Designing a minibinder for an insect peptidylprolyl isomerase

The binder covers a mixed surface of strands and loops on a peptidylprolyl isomerase from Pterygota, the winged insects. Aromatic side chains share this surface with acidic residues and a nonpolar, proline-rich loop.

Target sequence: MVKKTLQGGVAIEDLKIGNGPVAKPGRMVSVYYIGRLKQNNKSFDSTQQGPGFKFRLGSNEVIKGWDLGVAGMKVGGKRKIVCPPHMAYGSKGSPPVIPPNSTLVFEVELKGVN

The starting design is a helical minibinder of 74 residues: MSAKEIKQLLLNMQAVIERLVEDPSNKKLQKELKAFQKESAKYADEIVNNEELAHLHVRAMMYLPVWKARKARQ

Predicted structure:
């Protein structure tokens, strides 16, 4: 319901508030996600089954927009995270699939916190 | 190379990166990753024009910064 803008212009909107543990920097988290290019709404990646994509939050294991945007989620929650290019893949992009200077839109579901 | 063969190439590359996440300084795996990256680069047009292949490519690439962050801590 409430849209917020975080540091670097990362925008978040909680689609569902979870009831489980909170994702805090330093913790291992597991997520399902769908990622799309803002410009054309074309999906470039998803993980929506199995153990999820796992990373240590706040440890530069993912793009900056995720380290900022996933923090504070509760397990079971679902959040839209909009990452401007400098909080994602920047002027280089991730060729061939993600062009230079792409704004990325993610829907992220927090599946677990360790 | 067919779409099926490119798919297997990308899945194999992802598996190598996942193993590197667990063993970040393994030089044999680093060499294998370089070979997979070089081979997959030949099929950039095929990858970008096939949604399933594009998803597999980006997912494999999502593991690279995990590996590099963990390697830097050793």
């Amino acid at each position: 319901m409430v849209k917020k803008t975080l540091q670097g212009g990362v925008a978040i909107e909680d689609l569902k508030i979870g009831n489980g543990p909170v994702a805090k920097p330093g913790r291992m988290v597991s997520v399902y996600y769908i990622g799309r290019l803002k410009q054309n709404n074309k999906s470039f990646d998803s993980t929506q089954q199995g153990p999820g994509f796992k990373f240590r939050l706040g440890s530069n294991e993912v793009i900056k927009g995720w380290d900022l945007g996933v923090a504070g989620m509760k397990v079971g929650g679902k959040r839209k995270i909009v990452c401007p290019p400098h909080m994602a893949y920047g002027s280089k992009g991730s060729p061939p699939v993600i062009p230079p200077n792409s704004t990325l839109v993610f829907e992220v579901e927090l599946k677990g916190v360790n | 190379m067919s779409a099926k063969e490119i798919k297997q190439l990308l899945l194999n590359m992802q598996a190598v990166i996942e193993r590197l996440v667990e063993d970040p300084s393994n030089k044999k795996l680093q060499k294998e990753l370089k070979a997979f990256q070089k081979e997959s680069a030949k099929y950039a047009d095929e990858i970008v024009n096939n949604e399933e292949l594009a998803h597999l490519h980006v997912r494999a690439m999502m593991y690279l910064p995990v590996w590099k962050a963990r390697k830097a801590r050793q």

Its third helix supplies most of the interface, meeting the target's F44, D45, F53, E61 and W66, while its second helix rests against the target's P96. Each step alters the working design, the best one so far. All structures and binding outcomes here are computed, and none is measured.

What does R to D at position 70 do? It scores far below the starting design. Binder R70 forms a salt bridge with target E61, and aspartate probably replaces that attraction with repulsion. The variant cannot be placed reliably on the target, so its contacts are unknown.

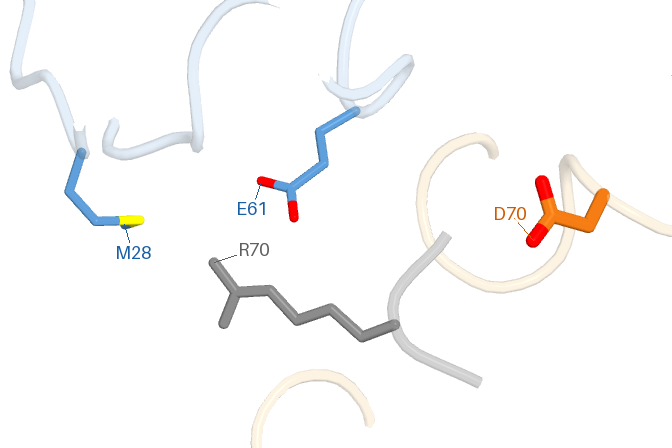
R to D at position 70, overlaid on the earlier pose near target M28 and E61, with the old side chain gray, the new one orange and target residues blue. Throughout, dashed lines are the polar contacts of just the one model drawn; the discussion ignores those that don't recur across predictions.

How does P to H at position 65 fare? It is predicted to bind far better and becomes the working design. Proline only grazes target N60 and E61, whereas histidine hydrogen-bonds to the N60 backbone and lies against E61, V62 and I63 in the same loop. Removing a proline may also steady the third helix. Elsewhere, binder M62 reaches target Y33, and binder H55 gains a hydrogen bond to target S46 as binder R59 loses its own.

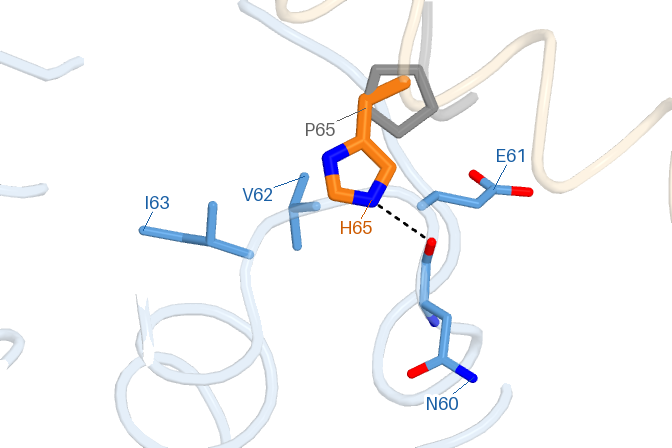
P to H at position 65, with target N60, E61, V62 and I63.

What about R to I at position 70? This substitution is predicted to diminish binding. Isoleucine hardly reaches target E61 and cannot form the salt bridge, which suggests that the positive charge matters. The bond from binder H55 to target S46 also disappears.

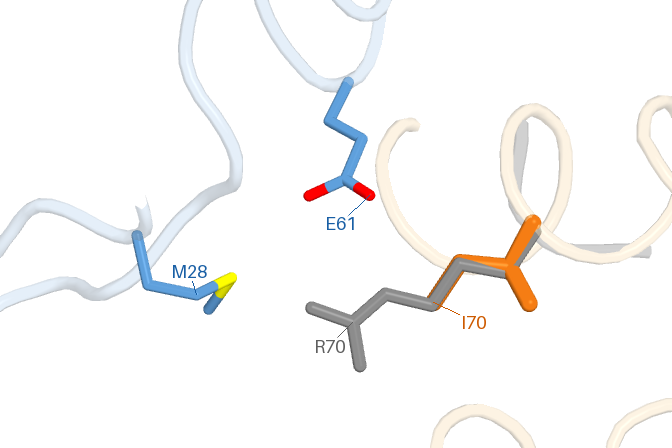
R to I at position 70, near target M28 and E61.

Does R to W at position 59 help? No, it scores below the working design. The arginine now only skirts target Y33, D45, S46 and T47. Tryptophan sits just as loosely, adding bulk with no apparent grip, and binder H55 loses its bond to target S46.

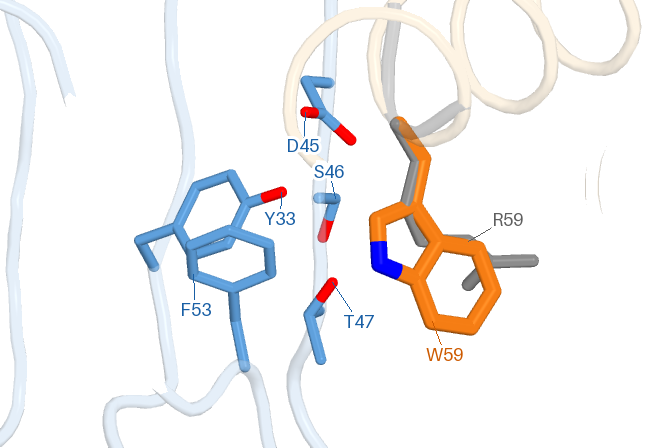
R to W at position 59, with target Y33, D45, S46, T47 and F53.

What follows from H to L at position 57? The variant is predicted to bind worse. Either side chain rests on target P96, so the cause may lie elsewhere. Binder V58 loses contact with target I98, and binder H55 lets go of target S46, although binder R59 regains its bond to that serine's backbone.

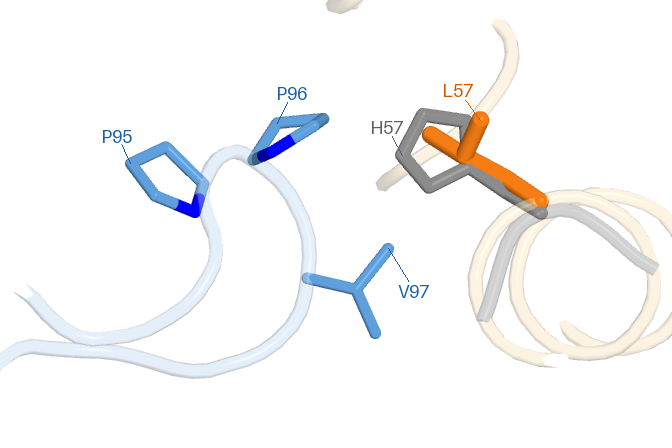
H to L at position 57, beside target P95, P96 and V97.

How does R to H at position 59 turn out? It is predicted to boost binding, and it joins H65 in the working design. In place of arginine's glancing contacts, histidine hydrogen-bonds to target Y33 and D45 and nestles against the aspartate. A compact polar ring seems to fit these partners well enough to outweigh the loss of the bond from binder H55 to target S46.

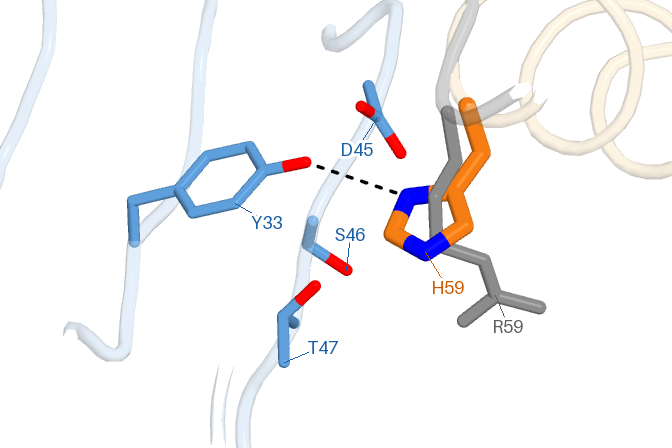
R to H at position 59, with target Y33, D45, S46 and T47.

And H to I at position 55? It scores below the working design. Histidine, early in the third helix, hydrogen-bonds to the side chain and backbone of target S43. Isoleucine still touches target F44 and D45 but has no polar group to make those bonds, which likely explains the drop.

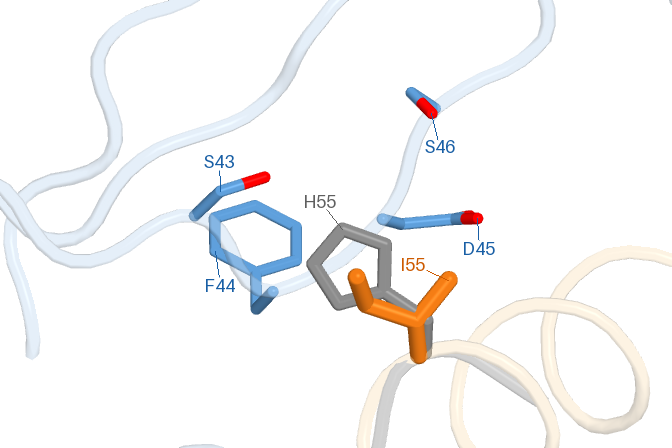
H to I at position 55, with target S43, F44, D45 and S46.

What is the effect of V to M at position 58? Predicted binding stays about the same, and valine remains. Valine already sits against target F44, D45, V97 and I98. Methionine keeps these contacts and extends to target Y89 and S94, while binder H57 gains contact with target V97 and a hydrogen bond to the target's P95 backbone. The contacts do not explain why this brings no gain.

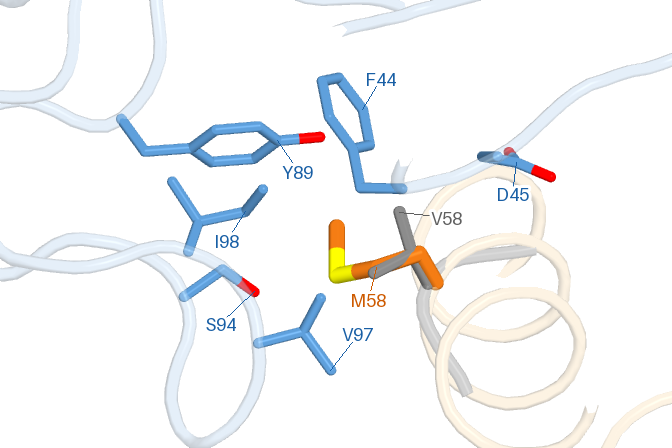
V to M at position 58, among target F44, D45, Y89, S94, V97 and I98.

Does A to F at position 54 make a difference? Yes, the variant is predicted to bind far worse. Phenylalanine keeps alanine's contact with target V97 and adds target F44, but binder I47 parts from target P96 and binder V58 from target I98. The ring may wedge the binder away from that loop.

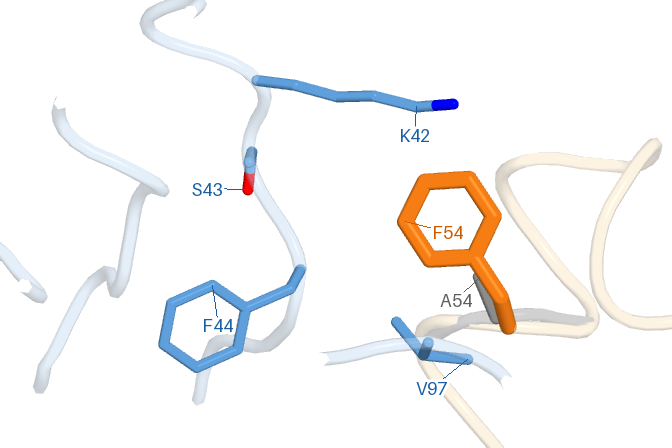
A to F at position 54, near target K42, S43, F44 and V97.

Where does A to N at position 69 land? It scores far below the working design. Alanine, late in the third helix, lies against target E61. Asparagine adds contact with target N60 and a hydrogen bond to the target's S59 backbone, so the contacts alone do not account for the fall. Space may be tight here.

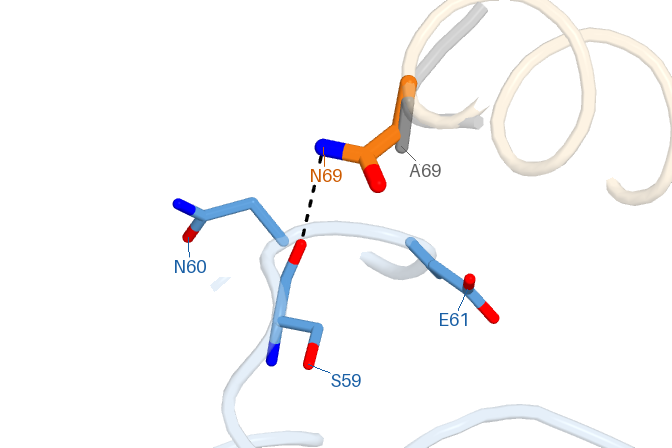
A to N at position 69, beside target S59, N60 and E61.

What happens with H to F at position 59? It is predicted to diminish binding sharply. Phenylalanine leans on target T47 and F53, giving up histidine's hydrogen bonds to target Y33 and D45. Taken with the tryptophan result, this suggests that the site rewards well-placed polar atoms more than an aromatic ring as such.

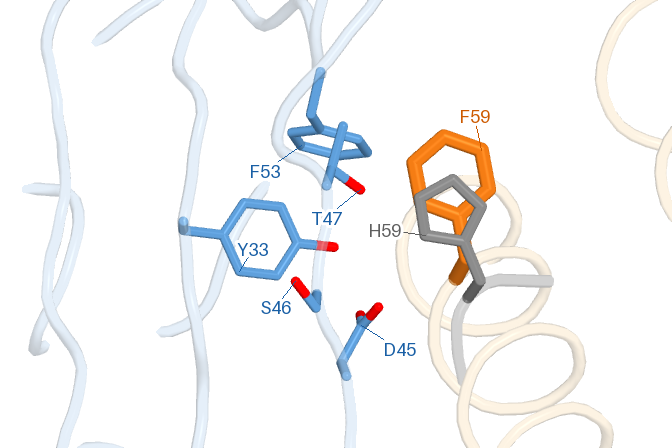
H to F at position 59, with target Y33, D45, S46, T47 and F53.

How does M to F at position 61 compare? The variant is predicted to bind worse. Methionine only brushes target S94, while phenylalanine presses against both that serine and target Y89. The added contact leaves the loss unexplained, though a rigid ring may be harder to accommodate than a flexible chain.

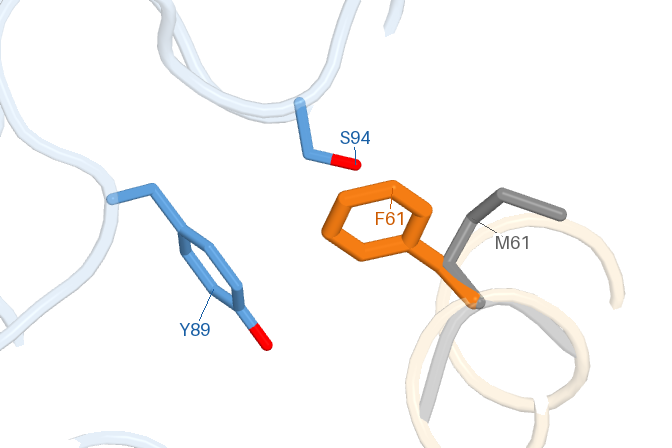
M to F at position 61, near target Y89 and S94.

What does A to L at position 69 bring? It scores far below the working design. Leucine touches target N60 as well as E61, but its neighbours lose ground. Binder H65 comes away from target I63, and binder V66 loses its contact with target F53 and its backbone hydrogen bond to target E61. The larger side chain probably props the helix off the surface.

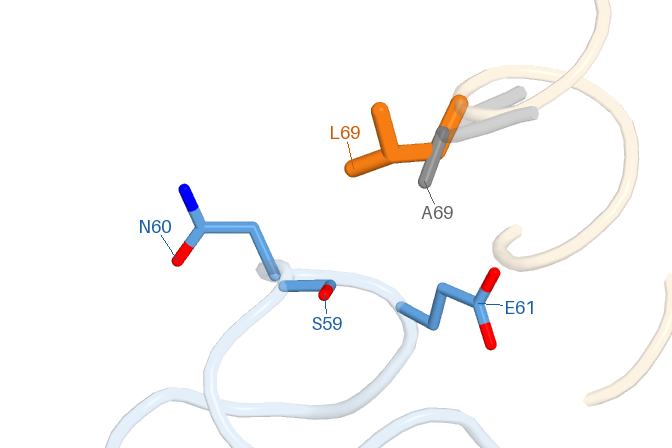
A to L at position 69, beside target S59, N60 and E61.

Does R to K at position 73 matter? It scores about level with the working design, which keeps arginine. R73, at the binder's tip, forms a salt bridge with target E61 and a hydrogen bond to the target's S59 backbone. Lysine merely grazes that serine, so these bonds appear dispensable, at least while the positive charge remains.

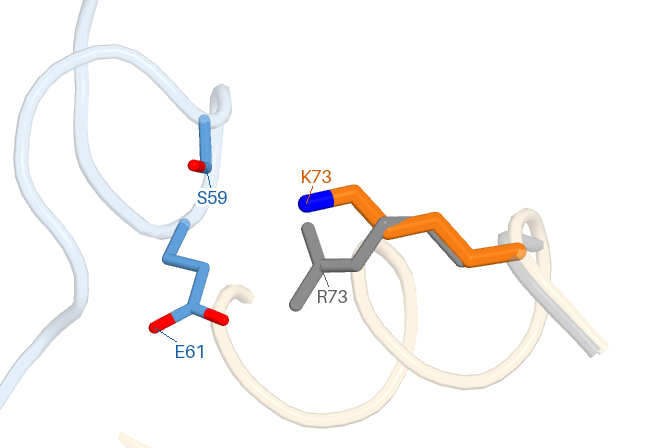
R to K at position 73, with target S59 and E61.

What comes of H to Q at position 65? Predicted binding is essentially unchanged, and histidine stays. Glutamine makes the same hydrogen bonds to the backbone of target N60 and V62, though it misses target I63. Those shared bonds may matter more than the ring itself.

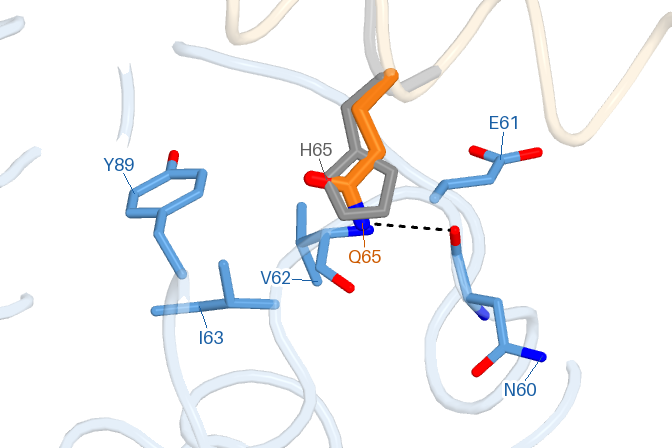
H to Q at position 65, with target N60, E61, V62, I63 and Y89.

How about V to W at position 58? The variant is predicted to bind far worse. Tryptophan retains valine's partners and reaches target Y33, Y89 and F106, and binder H57 gains target V97. No lost contact explains the result. Since flexible methionine is tolerated, the bulky, rigid ring may fit only with strain.

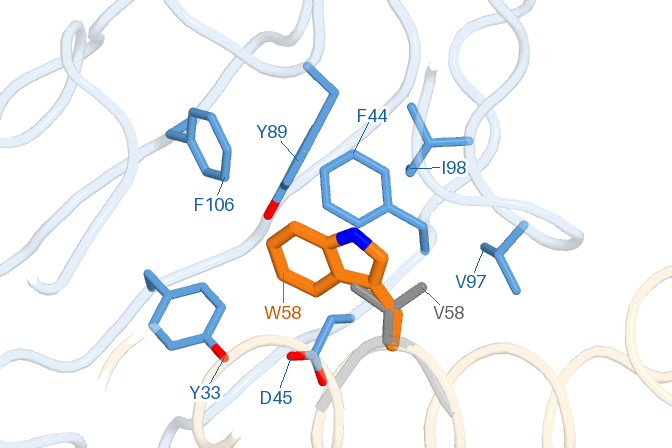
V to W at position 58, among target Y33, F44, D45, Y89, V97, I98 and F106.

What is the result of A to R at position 69? It is predicted to diminish binding greatly. Arginine adds contact with target N60 but forms no salt bridge with target E61. Binder H65 loses target I63, and binder V66 and R73 lose their hydrogen bonds to the target's backbone. Polar, nonpolar and charged replacements for this alanine all fare badly, which points to size as the likely problem.

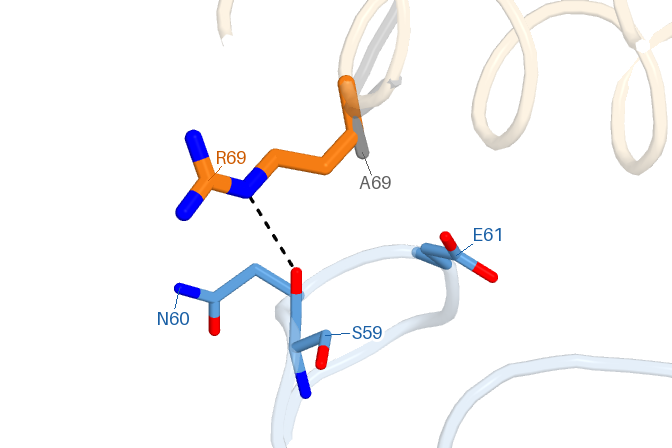
A to R at position 69, beside target S59, N60 and E61.

Does A to I at position 44 change anything? The variant is predicted to bind about as well, and alanine is kept. Either side chain meets target P96 from the second helix. With isoleucine, binder I47 loses its own contact with that proline, so the extra bulk may simply displace a neighbour.

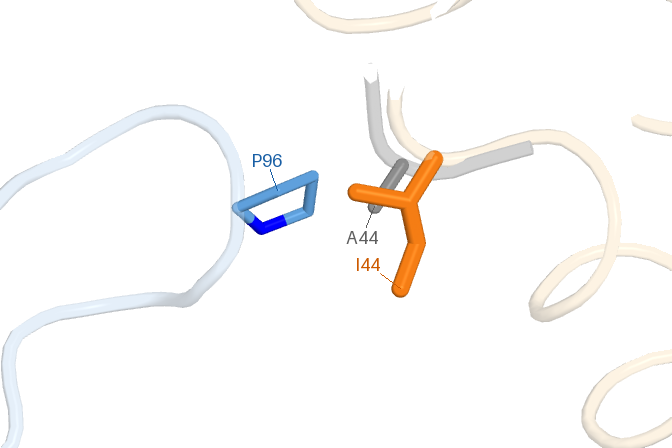
A to I at position 44, next to target P96.

How does H to E at position 57 do? It scores on a par with the working design and is not adopted. Glutamate rests on target P96 just as histidine does. Given the poorer result with leucine, this position may prefer a polar side chain.

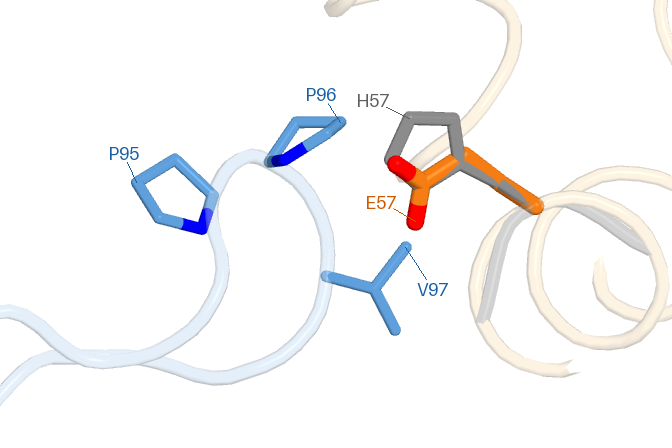
H to E at position 57, beside target P95, P96 and V97.

The best design overall carries P to H at position 65 and R to H at position 59. It is predicted to bind far better than the start, and its interface is modelled with confidence.

Final sequence: MSAKEIKQLLLNMQAVIERLVEDPSNKKLQKELKAFQKESAKYADEIVNNEELAHLHVHAMMYLHVWKARKARQ

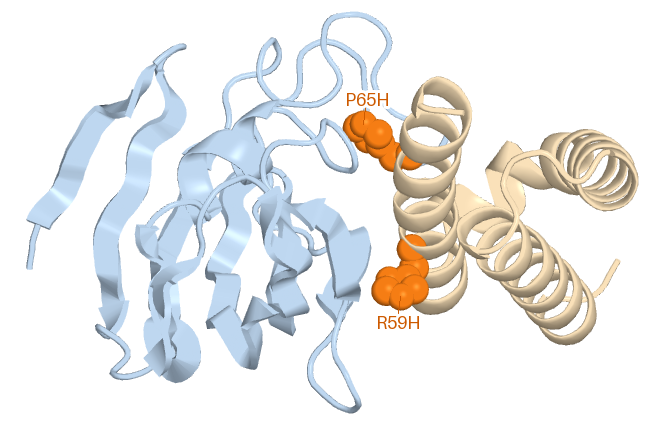
The whole final complex, with the target pale blue, the binder pale orange and the substituted side chains H59 and H65 as orange spheres.

What, then, does this target want from a binder? The predictions favor a close-lying helix with nonpolar contacts secured by polar ones. Binder V58, M62, Y63 and V66 together cover target F44, F53 and W66, while binder A44, I47, V48 and A54 meet the loop bearing target P96 and V97, though several of these positions go untested. The favored polar residues are histidine at position 55 for target S43, histidine at 59 for target Y33 and D45, histidine or glutamine at 65 for the backbone of target N60 and V62, and arginine at 70 for target E61.

The predictions also favor restraint in size, with alanine at binder positions 54 and 69 and valine or methionine at 58. They tolerate isoleucine at 44, glutamate at 57 and lysine at 73. They argue against proline at 65, the nonpolar replacements tried at 55, 57 and 70, a negative charge at 70, larger side chains at 69, and bulky aromatic rings at 54, 58, 59 and 61, even where those rings touch more of the target.